Student: Which surface of the target does the binder cover?

Tutor: A patch of strands, loops and a short helix on an S1 motif domain-containing protein from a Flavobacteriaceae bacterium. It mixes exposed aromatic side chains with charged ones. All structures and binding effects here are computed, not measured.

Student: Here is the target: MQIKYMQDKKEIKFKGIISGITDWGLYVELEENKCEGMVYIRDLKEDRFVFKESEQALIGRETEKKYRLGDEVFVMVKKTDLVKKHLDFIII

And the starting nanobody, our first reference: EVQLVESGGGLVQTGDSLRLSCAASGSIEDAYNLAWFRQAPGKQRELVARVDYSGDLDYADFAKVRFTISRDTAKQTVYLQMSSLRPEDTAVYYCAVLLNKKTYWGQGTQVTVSS

Computed backbone of the complex, before any changes:
Amino acid sequence: MQIKYMQDKKEIKFKGIISGITDWGLYVELEENKCEGMVYIRDLKEDRFVFKESEQALIGRETEKKYRLGDEVFVMVKKTDLVKKHLDFIII
Amino acid sequence: EVQLVESGGGLVQTGDSLRLSCAASGSIEDAYNLAWFRQAPGKQRELVARVDYSGDLDYADFAKVRFTISRDTAKQTVYLQMSSLRPEDTAVYYCAVLLNKKTYWGQGTQVTVSS
Repeated sequence: MQIKYMQDKKEIKFKGIISGITDWGLYVELEENKCEGMVYIRDLKEDRFVFKESEQALIGRETEKKYRLGDEVFVMVKKTDLVKKHLDFIII
Repeated sequence: EVQLVESGGGLVQTGDSLRLSCAASGSIEDAYNLAWFRQAPGKQRELVARVDYSGDLDYADFAKVRFTISRDTAKQTVYLQMSSLRPEDTAVYYCAVLLNKKTYWGQGTQVTVSS
């Protein structure tokens, strides 16, 4: 199971592509193995991000930095749950 | 597709307790997040409490001691137990569910706390 593989990789950096944007955060799909997980808005500490559906982006209120579908990001595993088959990431 | 209906709001006095309920029209067992938000007149909507898929809880600072989010997956219902209510808790309270990458919102229930 891909999530079980990820359970032991918490200190490894992975390259991923933003595959979804929601009011709660970003979905990121890893290039290596196609695992998908969420980066919560609350974990994006560089700014106060808000989701703007009309732009399909998270936008920083102070910096105006944008996270959009298809953007390349680097992440680390934050949390795994094998029973629910979910991953959480943080952006680095 | 999930519809969410909040209930349990009303007019109460400072110090009272209320329990808000949010009934879902379908299964929320696989929800990534379940949450309550609130919006007071002229203010932005703010998170009150959330529970994620693993059972981890997150509360806003104002809610941390006084409010408890819970769920009953057999009844497809999310609860917010509020205690020691204050006038500043006056707001419309919204249930929200993140399921299959889509956020579903209820229409809201009014909570008004008088002095």

Numbering is sequential along each chain, not an antibody scheme. The first trial changes the binder's Asp52 to Tyr in CDR2 and Lys102 to Arg in CDR3. What happens?

Tutor: Asp52 forms a salt bridge with the target's Lys79, close to its like-charged Asp88; Lys102 has no steady partner. Predicted binding is weaker. The binder has no reliable placement, and losing the bridge may contribute.

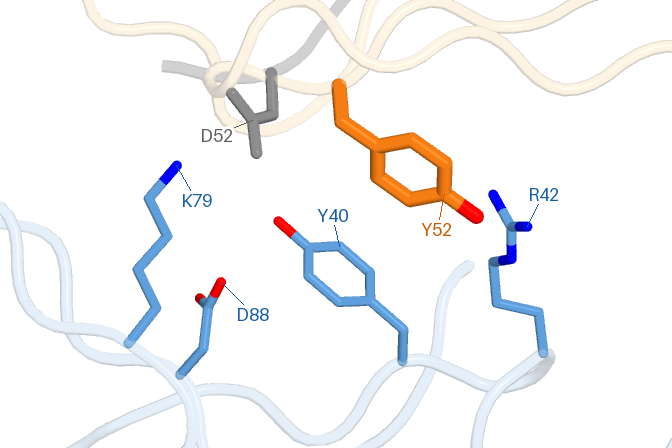
Asp52 to Tyr near target Lys79 and Asp88, with the old side chain gray, the new orange and target residues blue. The close-ups each come from a single predicted structure, whose polar contacts are dashed; the text goes by what most predictions agree on, which may be fewer bonds.

Student: What about Asp52 to Tyr with Ser54 to Asp?

Tutor: Both original residues hold target Lys79, Ser54 by a hydrogen bond. The predicted loss is large, and the position too uncertain to show why.

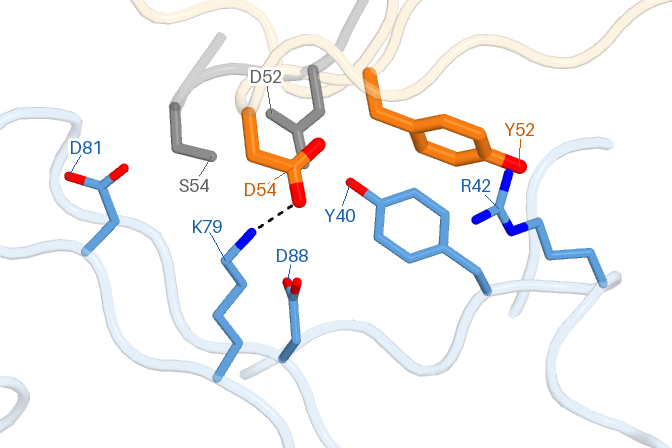
Asp52 to Tyr and Ser54 to Asp near target Lys79, Asp81 and Asp88.

Student: And those two plus Asp30 to Gly?

Tutor: Asp30, in CDR1, only grazes target His86. Again predicted binding is much weaker, with no trustworthy placement; glycine does not rescue the pair.

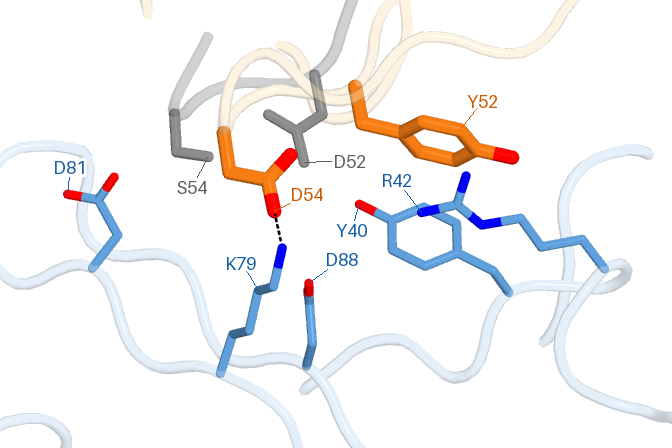
Asp52 to Tyr and Ser54 to Asp beside target Tyr40, Arg42 and Lys79.

Student: Ala35 to His with Thr103 to Leu?

Tutor: Both rest against the target's loop residue Trp24, and Thr103 hydrogen-bonds to it. A large predicted loss follows. No clear arrangement emerges, but bulkier residues may crowd the ring.

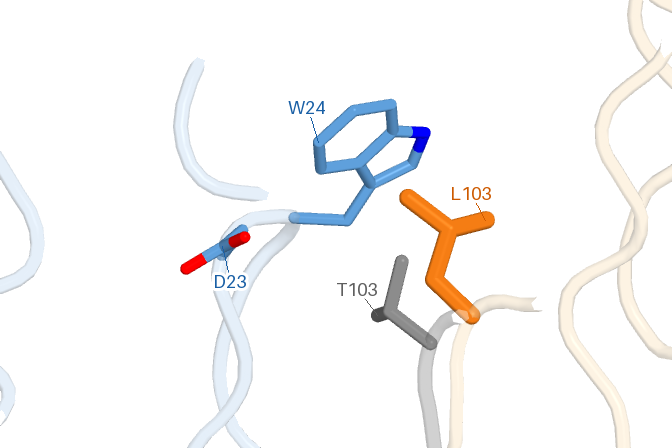
Thr103 to Leu beside target Asp23 and Trp24.

Student: Asn33 to Tyr with Leu98 to Ile?

Tutor: Asn33 touches target Trp24 and Tyr40, hydrogen-bonding to the latter; Leu98 meets Trp24 and Met38. Predicted binding is far weaker and the docking uncertain. A bigger ring or different branching could spoil a close fit.

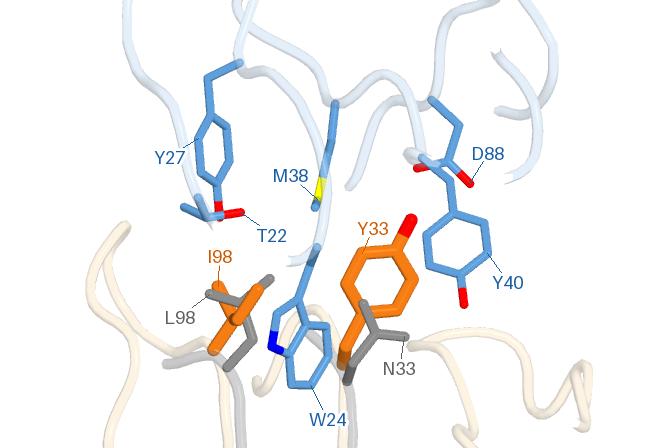
Asn33 to Tyr and Leu98 to Ile among target Trp24, Met38 and Tyr40.

Student: Ser54 to Tyr and Asp58 to Trp?

Tutor: Ser54 has its bond to target Lys79, and Asp58 a salt bridge with Arg42 on the target's helix. This brings a large predicted loss, without a dependable pose. Aromatics may be poor substitutes for those polar partners.

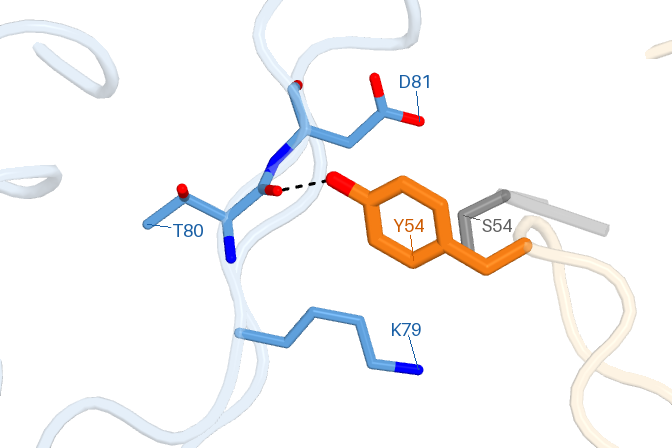
Ser54 to Tyr near target Lys79, Thr80 and Asp81.

Student: Leu34 to Met, Tyr53 to Lys and Ser54 to Asp?

Tutor: Leu34 has no steady contact, and Ser54 binds target Lys79. Tyr53 lies against Lys79, Asp81, Lys84, His86 and Asp88, hydrogen-bonding to the last. It is a predicted gain, and the new reference. Met34 brushes Trp24, Lys53 keeps only Lys84, and Asp54 bridges Lys79 and Lys84, despite nearby Asp81. Charge pairing may help, though no change is isolated.

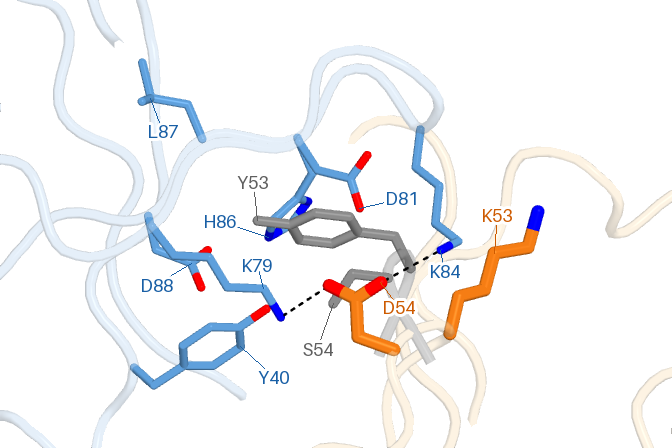
Tyr53 to Lys and Ser54 to Asp near target Lys79, Asp81 and Lys84.

Student: From there, Glu29 to Ser and Lys53 to Tyr?

Tutor: Glu29 has no lasting partner, while Lys53 touches target Lys84. Predicted binding is stronger, so both changes join the reference. Ser29's backbone hydrogen-bonds to Lys84, and the restored Tyr53 rests against it. Removing a positive charge beside that lysine may also help.

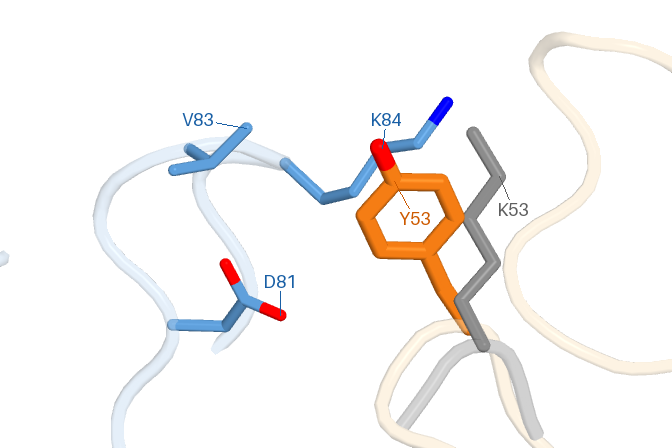
Lys53 to Tyr near target Asp81, Val83 and Lys84.

Student: Asp30 to Gly with Asp52 to Tyr?

Tutor: Asp30 now bridges target Lys84, and Asp52 still bridges Lys79. The result is a large predicted loss with no settled pose. Giving up both bridges together may be too costly.

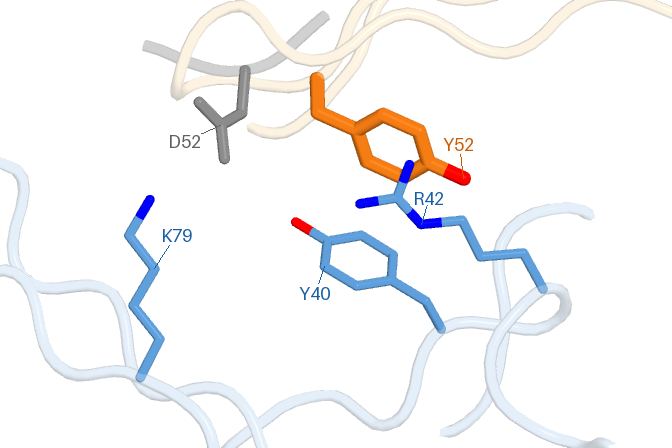
Asp52 to Tyr near target Tyr40, Arg42 and Lys79.

Student: Tyr32 to Arg, Leu98 to Asp and Thr103 to Gly?

Tutor: Tyr32 hydrogen-bonds to target Lys79 and touches Asp81, Lys84 and His86. Leu98 covers Trp24 and Met38, and Thr103 bonds to Trp24. Predicted binding is much weaker. Arg32 bridges Asp88 and Asp98 hydrogen-bonds to Trp24 and Tyr27, but Gly103 loses contact. The new polar bonds probably cannot repay the lost packing.

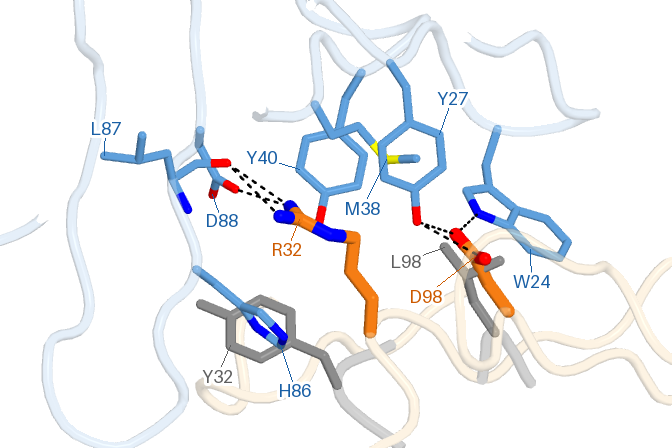
Tyr32 to Arg and Leu98 to Asp near target Trp24, Tyr27 and Asp88.

Student: What do Asp52 to Tyr and Lys102 to Arg do on this reference?

Tutor: Asp52 sits between attraction to target Lys79 and repulsion from Asp88; Lys102 has no steady partner. The predicted gain is large, making this the reference. The binder shifts: Tyr52 lies against Trp24, Tyr40 and Arg42, Met34's backbone bonds to Trp24, and Arg50 bonds to the backbone of target Asp23. Aromatic packing plausibly helps, but this same pair loses on the starting design, so it seems to depend on the intervening changes. Arg102 still lacks a partner, leaving its role unexplained.

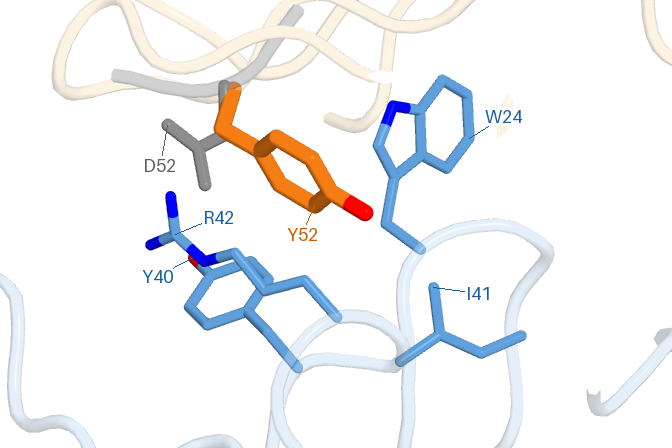
Asp52 to Tyr near target Trp24, Tyr40 and Arg42, with the old binder laid onto the new pose.

Student: Tyr52 to Gln with Leu98 to Trp?

Tutor: Tyr52 has those new contacts, and Leu98 touches target Thr22, Trp24 and Met38. A large predicted loss results, with no convincing placement. Glutamine lacks the ring, and tryptophan may be too big.

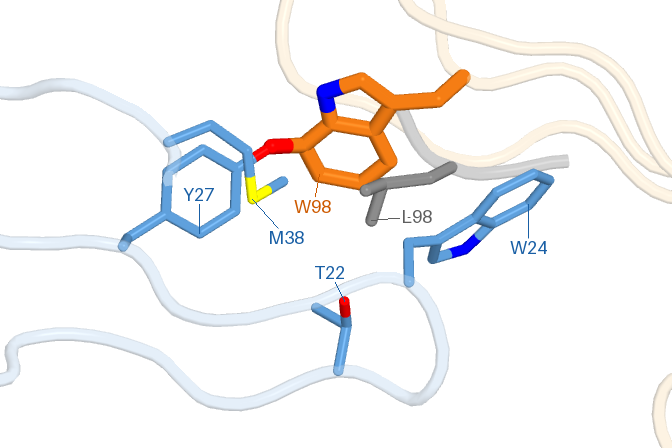
Leu98 to Trp among target Thr22, Trp24, Tyr27 and Met38.

Student: Asn33 to Gly with Leu98 to Phe?

Tutor: Asn33 still holds target Trp24 and Tyr40, with Leu98 on Trp24's surrounding patch. Predicted binding is far weaker. Phe98 additionally reaches Tyr27, but Gly33 hardly meets Trp24, and the binder's Met34 and Thr103 lose their hold on it. The grip on that ring seems to loosen.

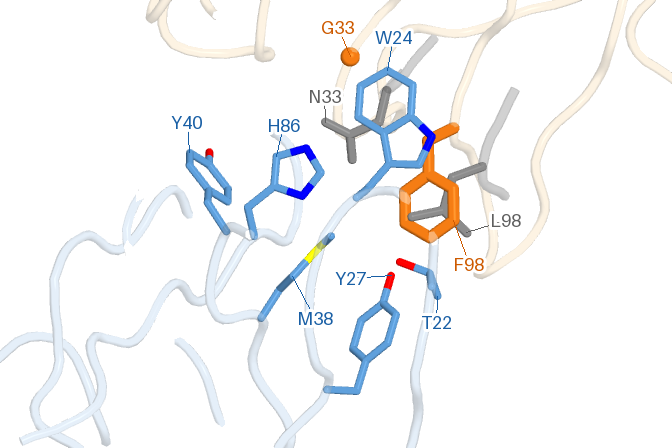
Leu98 to Phe and Asn33 to Gly near target Trp24, Tyr27 and Tyr40.

Student: Ala35 to Phe, Tyr59 to Ile and Val97 to Gln?

Tutor: Ala35 sits against target Trp24, Val97 skims it, and Tyr59 has no steady contact. This gives a large predicted loss and an uncertain pose. As with histidine, position 35 may lack room.

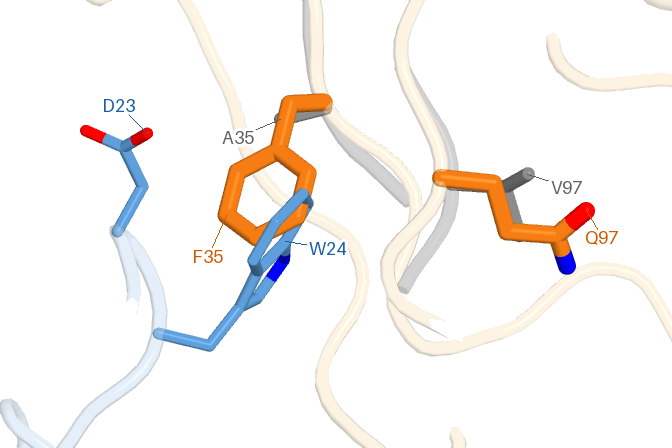
Ala35 to Phe and Val97 to Gln near target Asp23 and Trp24, with the variant laid onto the earlier pose.

Student: Tyr52 to Asp, Tyr53 to Leu and Leu98 to Asp?

Tutor: Tyr52 and Leu98 both contact target Trp24. Tyr53 touches Tyr40, Lys84 and His86 and hydrogen-bonds to Asp88. Predicted binding is much weaker. The binder shifts, Asp52 regains Lys79, Leu53 keeps only Lys84, and Asp98 bonds to Tyr27 but leaves Met38. Reduced aromatic and hydrophobic contact is a likely cause.

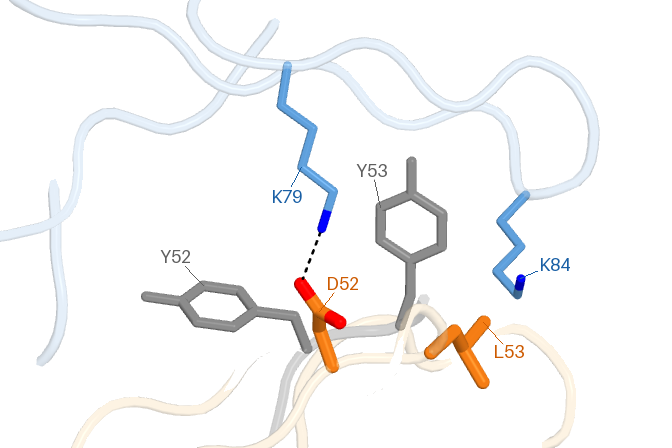
Tyr53 to Leu and Tyr52 to Asp near target Lys79 and Lys84, with the old binder laid onto the new pose.

Student: Arg50 to Pro, Tyr52 to Asn and Lys101 to Leu?

Tutor: Arg50 bonds to target Asp23's backbone and touches Trp24 and Ile41; Tyr52 spans Trp24, Tyr40 and Arg42. Lys101 bridges Glu36, touches Tyr27 and bonds to Ser19's backbone. The predicted loss is large, with no reliable arrangement. Several anchors go at once, and proline may distort the strand.

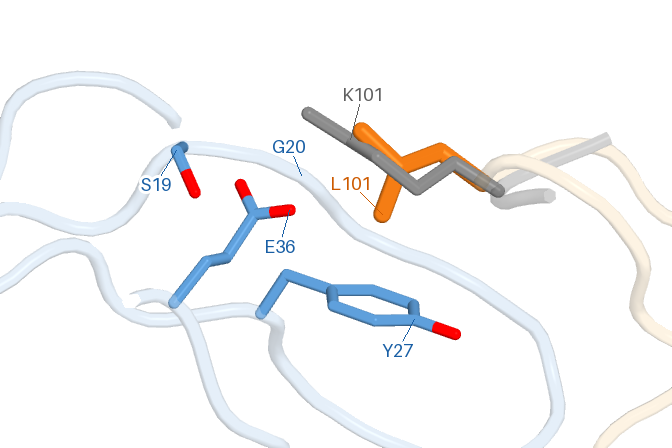
Lys101 to Leu near target Ser19, Tyr27 and Glu36.

Student: Which design is best overall?

Tutor: The one from trial 11, confidently placed and predicted to bind far more strongly than the start. It carries Glu29 to Ser, Leu34 to Met, Asp52 to Tyr, Ser54 to Asp and Lys102 to Arg.

Its sequence: EVQLVESGGGLVQTGDSLRLSCAASGSISDAYNMAWFRQAPGKQRELVARVYYDGDLDYADFAKVRFTISRDTAKQTVYLQMSSLRPEDTAVYYCAVLLNKRTYWGQGTQVTVSS

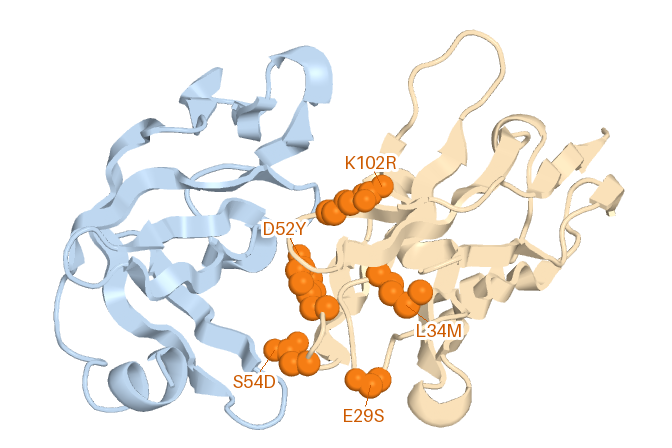
The final complex, target pale blue and binder pale orange, with changed side chains as orange spheres.

Student: What does this target want from a binder?

Tutor: The predictions favor a close fit around its Trp24 and Tyr40, using the binder's polar Asn33, small Ala35, long Arg50, aliphatic Leu98 and compact Thr103. In the final pose they favor aromatics at 52 and 53, acidic Asp54 and Asp56 facing the target's Arg42, with Asp54 also reaching Lys79, and basic Lys101 facing its Glu36.

They disfavor bulk at 35, replacing Asn33 or Leu98, and trading packing for charge beside the target's Trp24. Since the changes come in groups, each preference is an inference, and Tyr52 is favored only in the right surrounding sequence.